Student: The target is a bacterial DUF1573 domain-containing protein, with this sequence: MEPQVAVRQISAKRVATGTWTTEWEIRNLGAASLKILAARFPHGKFRWQELEFAPAIDLGSKEARKLKLEVRCEEPAGAEVENAFLILRVLQREEPWLILARLRVRVSEDGAPATTTELITAQRVGFSSQRAGG

The starting binder is a nanobody: QVQLVESGGGLVQAGGSLRLSCAASGSSVSTAINGWYRQAPGKQRELVATILPNGSTLYADSVKGRFTISRDNAKNTVYLQMNSLKPEDTAVYYCRHIRLRGRTSDSYWGQGTQVTVSS

Backbone model:
Amino acid sequence: MEPQVAVRQISAKRVATGTWTTEWEIRNLGAASLKILAARFPHGKFRWQELEFAPAIDLGSKEARKLKLEVRCEEPAGAEVENAFLILRVLQREEPWLILARLRVRVSEDGAPATTTELITAQRVGFSSQRAGG
Amino acid sequence: QVQLVESGGGLVQAGGSLRLSCAASGSSVSTAINGWYRQAPGKQRELVATILPNGSTLYADSVKGRFTISRDNAKNTVYLQMNSLKPEDTAVYYCRHIRLRGRTSDSYWGQGTQVTVSS
């Protein structure tokens, strides 16, 4: 069974021009524990390279955790970005998954990105023989 | 109705190359999440590569640097260029199309194309 999660942005704080620390609530809706290995934002207008967690973040059944993630968003106030994503790399029962949270980004008057999570999908991935850092 | 037709599989020697194609109809590849998965005998189907609506790509670690996913929006077709093939790449390869509709999605799969890499 694929992992089931809820993903929601709680806040955004400016750390530099066009760069924000965003806080996210990730809730495990499933019966199996998850380990969150990494997070990334692959969209060109709402982007950050993959951040690997060391150690991985444990998320037990029905538990929620708050994560702080940096993101680059330089869009002008009032802009809307469609099809942005937060991608989580997770383990469930030792199986690797990507969780793709599709986001709509609306840029507030002060330039801060405010997102709505529109859809969550999951994709099972294969491990390489190398140890992953997260 | 969404239809996906894979092609381009076959038998190739280790170190060789193949290009897989997934021609889609009934839904646009440009606004969807498109991907390639593979299933080797006795194993679960696993993600190989994904291309997002904005063009960003994601790869399984085992294929990074060797495989490239791409799309041609005018032909409504998704490709997987597979270089430096290894026997462990032997599998049935499936394209997947995830049509995004507001807060919902529909997932579609092709019937698969066999890739066999001999040593």

Where does it sit on the target?

Tutor: On a site made mostly of strands, where hydrophobic F85, I87 and L119 lie among polar R102, Q123 and R124, bordered by loop residues such as P42, H43 and N83. The binder's CDR1 and CDR2 meet the area around F85, CDR3 reaches R102 and L119, and the framework runs along Q123 to G126. Numbering is sequential along each chain, with no antibody scheme. All structures and binding outcomes here are computed, not measured.

Student: What does L52M do to the starting binder?

Tutor: This candidate is expected to be a much weaker binder. In CDR2, L52 rests against the target's P42 and F85, whereas with methionine the binder cannot be placed reliably. A branched leucine may fit those rings better than a longer, more flexible chain.

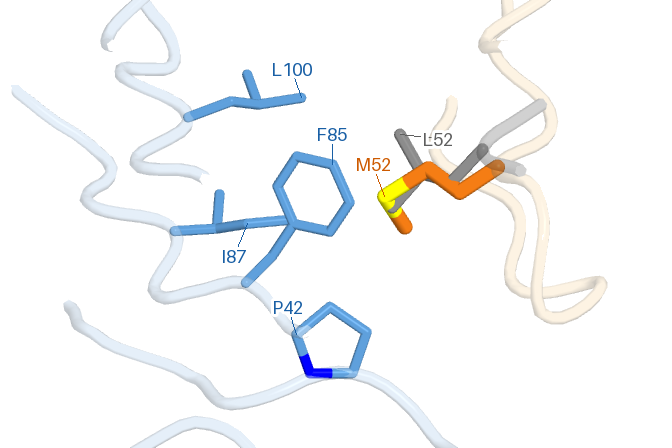
L52M near target P42, F85, I87 and L100, with the old side chain gray, the new one orange and target residues blue. Only one of the repeated predictions is pictured each time, with dashes for its possible hydrogen bonds; a bond that most other predictions lack is treated as absent in the text.

Student: What about I98W/R101L in CDR3?

Tutor: It comes out far behind in the prediction. Binder I98 only grazes target Q123, as binder R101 does target R102, and the mutant has no dependable placement. Tryptophan may be too bulky, or the lost charge may matter, but the pair does not separate these possibilities.

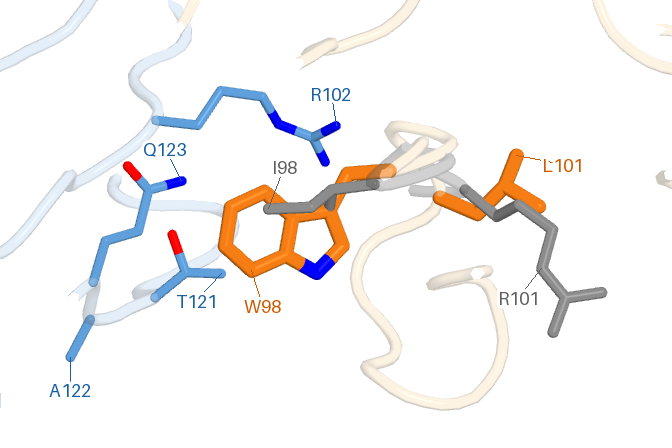
I98W/R101L beside target R102, T121, A122 and Q123.

Student: And P53V in CDR2?

Tutor: That mutation is computed to be unfavorable. P53 lies against both N83 and F85 of the target, while valine keeps only N83. Proline's ring probably offers a good surface to the aromatic F85, and may also hold the loop in shape.

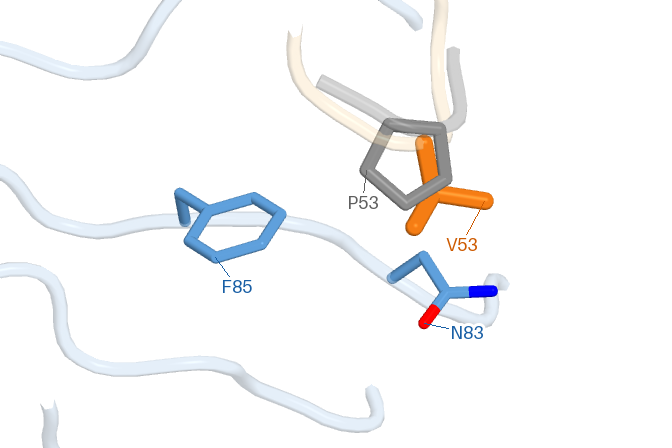
P53V with target N83 and F85.

Student: How does N54T/S105W fare?

Tutor: The prediction puts it far behind. Binder N54 sits against target H43, and S105 in CDR3 against target L119. Once both change, the binding arrangement is uncertain. Branching at 54 or a large ring at 105 could crowd those contacts, though neither is examined alone.

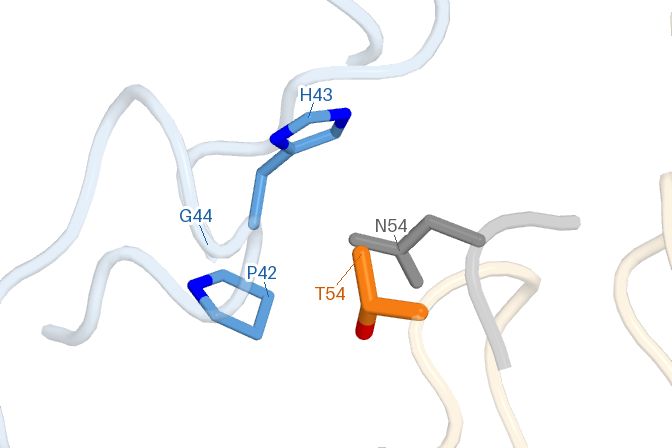
N54T near target P42, H43 and G44.

Student: What happens with I33T/R101Y?

Tutor: A much weaker binder is expected. I33 in CDR1 makes a hydrophobic contact with target F85, while binder R101 is marginal to the interface. No trustworthy complex emerges for the mutant. Threonine's smaller, polar side chain may cover F85 poorly, but the tyrosine could also be responsible.

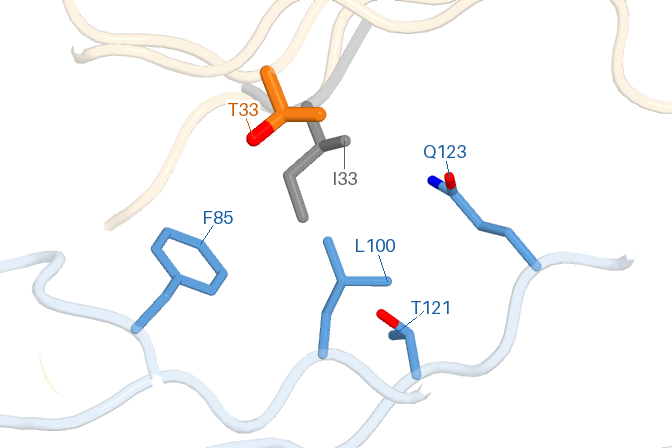
I33T with target F85, L100, T121 and Q123.

Student: And P53Y/R96V?

Tutor: It is computed to be strongly unfavorable. It replaces the proline that meets target N83 and F85, along with a CDR3 arginine that brushes target A122 and Q123. The new contacts cannot be read reliably, so crowding by tyrosine is only one possible cause.

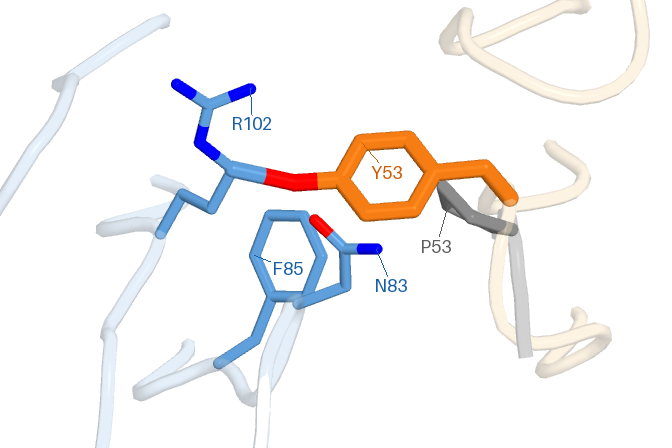
P53Y beside target N83, F85 and R102.

Student: What does L100Y/S105M do in CDR3?

Tutor: It comes out behind in the prediction, so the starting design remains the current lead. Binder L100 leans on target R102, and binder S105 on target L119. Both replacements are larger and may be hard to accommodate, but the mutant's position is too uncertain to tell.

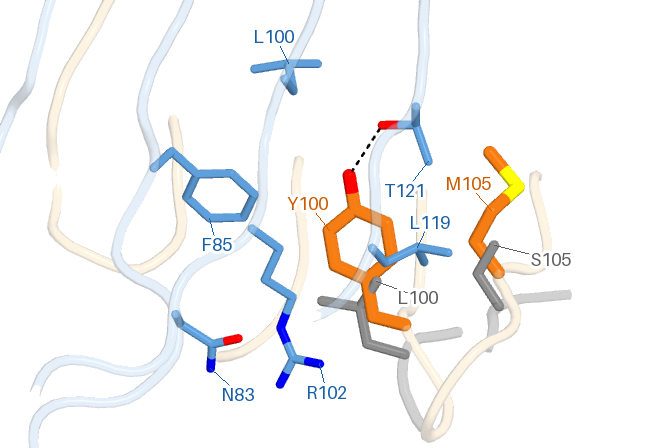
L100Y/S105M with target residues including F85, R102, L119 and T121.

Student: How about I98L/T104S in the same loop?

Tutor: This candidate is expected to be a stronger binder and becomes the current lead. Where I98 only skims target Q123, the new leucine settles against target T121. Binder T104 has a faint contact with target L119, and serine has no lasting one. Leucine's different branching plausibly improves the fit without adding bulk, although the gain belongs to the pair.

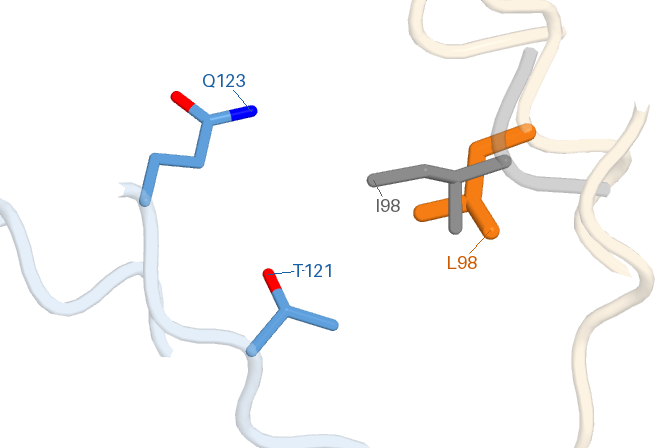
I98L with target T121 and Q123.

Student: From that lead, what does N54Y/R103P give?

Tutor: It falls far behind in the prediction. In the current lead, binder N54 and R103 hydrogen-bond to the target backbone at H43 and T117, respectively. The mutant finds no convincing placement. Proline cannot donate arginine's hydrogen bond, and tyrosine is unlikely to reproduce asparagine's geometry, so either could remove an anchor.

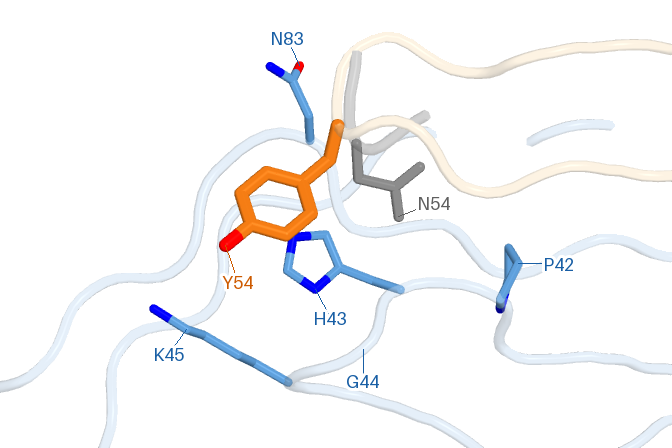
N54Y near target P42, H43, G44, K45 and N83.

Student: And L58F/S105T?

Tutor: The pair is computed to be unfavorable. In CDR2, L58 contacts the target's I87 and L98. Phenylalanine keeps target L98 and reaches R89 and V125, but leaves I87. Threonine at 105 firms up a light contact with target L119. Losing I87 may outweigh these additions, since touching more residues need not mean fitting better.

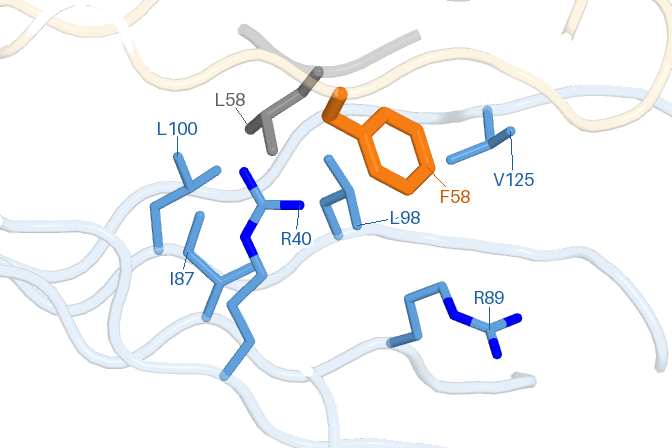
L58F among target residues including I87, R89, L98 and V125.

Student: What about S56E/G102D?

Tutor: It is expected to be a far weaker binder. In CDR2, S56 hydrogen-bonds to the backbone of target H43, while glutamate instead forms a salt bridge with target R40 and lies against P42. Binder position 102 keeps its backbone hydrogen bond to target R102, and binder R101 gains one. However, binder L52 loses target F85, P53 loses target N83, and R103 loses its bond to target T117. The new interactions seem to come at the cost of the wider fit.

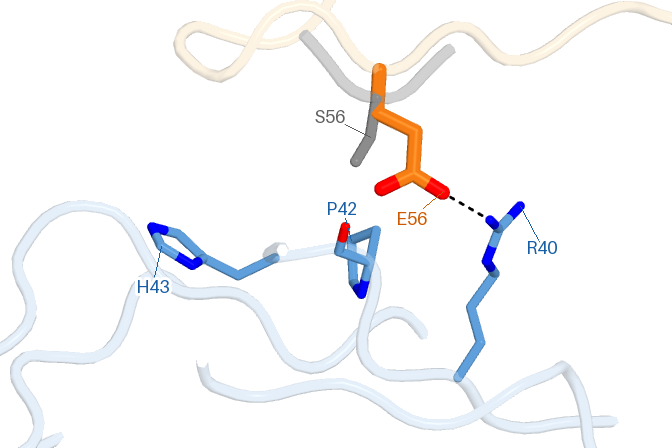
S56E with target R40, P42 and H43.

Student: How does T50S/D106T compare?

Tutor: It comes out ahead in the prediction, and both mutations join the current lead. Serine at CDR2 position 50 preserves threonine's hydrogen bond to target Q123, and neither residue at CDR3 position 106 contacts the target consistently. Elsewhere, binder L58 gains contact with target L100. Dropping a methyl group while keeping the hydroxyl may let CDR2 settle closer, but removing the charge at 106 could contribute too.

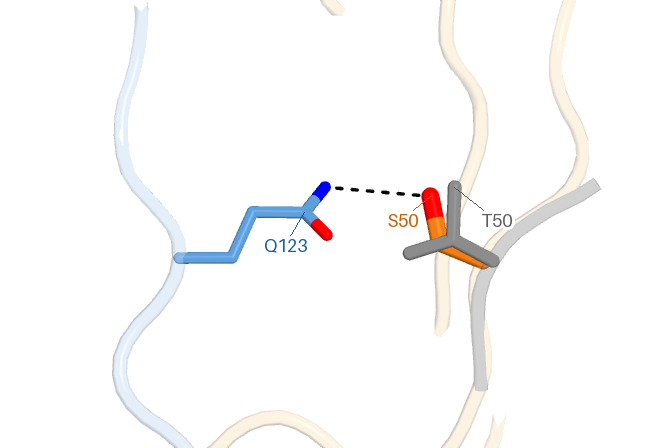
T50S beside target Q123.

Student: What does G55D do in CDR2?

Tutor: It is computed to be favorable and is carried forward. Glycine has no persistent target contact, and aspartate only brushes target H43, while binder T57 loses a backbone hydrogen bond to target R40. The gain is this mutation's own, but the contacts do not explain it.

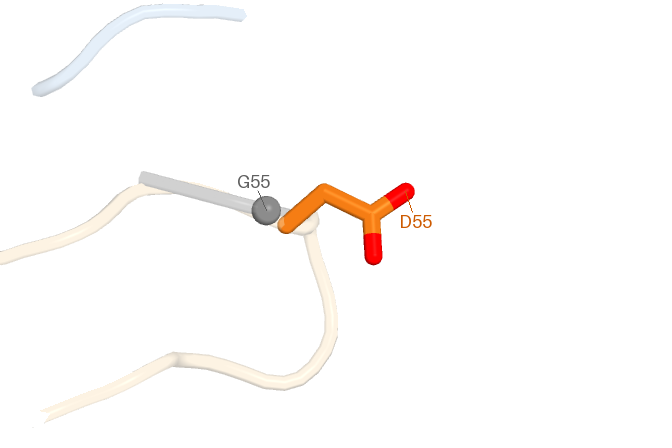
G55D, with no target residue close enough to be drawn.

Student: And P53S/L100F?

Tutor: The prediction leaves it far behind the current lead. Serine hydrogen-bonds to target N83 but gives up proline's contact with F85, and binder N54 now lies against both. Phenylalanine keeps leucine's contact with target R102 and adds L119, yet binder G102 loses its backbone hydrogen bond to R102. A looser CDR2, a crowded CDR3 or both might account for it.

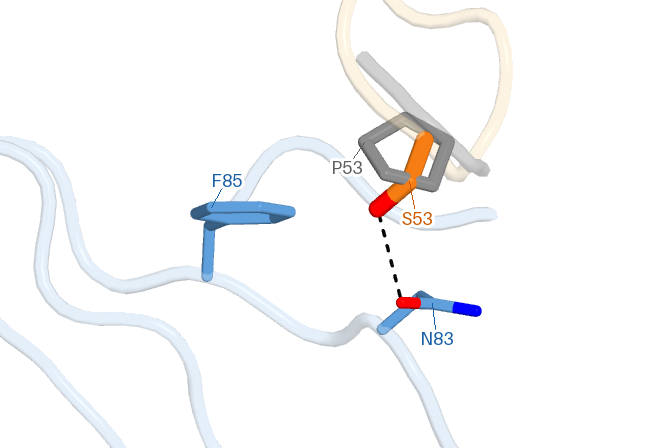
P53S with target N83 and F85.

Student: What about L58I/L100I?

Tutor: A stronger binder is expected, and this becomes the current lead. Binder I58 holds on to target I87 while letting go of target L98. Binder I100 keeps target R102 and adds L119, as phenylalanine does, but here the G102 backbone bond survives. Changing shape at the same size appears to suit this surface, though neither mutation can be credited alone.

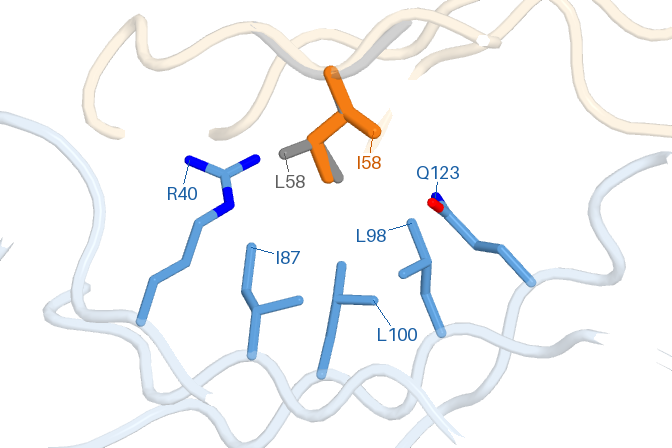
L58I among target R40, I87, L98, L100 and Q123.

Student: Which design is best overall?

Tutor: The one carrying T50S/G55D/L58I/I98L/L100I/T104S/D106T. It comes out far ahead of the start in the prediction, with a confidently modelled interface. Its sequence is: QVQLVESGGGLVQAGGSLRLSCAASGSSVSTAINGWYRQAPGKQRELVASILPNDSTIYADSVKGRFTISRDNAKNTVYLQMNSLKPEDTAVYYCRHLRIRGRSSTSYWGQGTQVTVSS

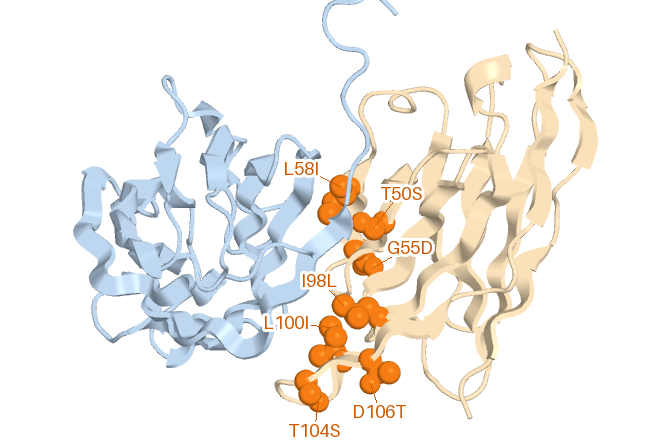
The whole final complex, with the target pale blue, the binder pale orange and side chains that differ from the start as orange spheres.

Student: So what does this target want from a binder?

Tutor: The predictions favor compact hydrophobic side chains. Binder I33, L52 and P53 gather around target F85, with single mutations supporting leucine at 52 and proline at 53. Binder I58 covers target I87, binder L98 meets target T121, and binder I100 spans target R102 and L119.

They also favor keeping the surrounding hydrogen bonds: a small hydroxyl at binder 50 for target Q123, binder N54, S56 and R103 for the target backbone, and the backbone of binder G102 for target R102. Framework residues Q44, R45 and L47 hold target R124. Aspartate is favored at binder 55, for unclear reasons.

The things to avoid are disturbing the cluster around F85 and trading established contacts for a salt bridge. Every candidate that adds an aromatic ring also falls behind, although each carries a second mutation. On this surface, the predictions mostly reward small adjustments of shape that leave the main anchors in place.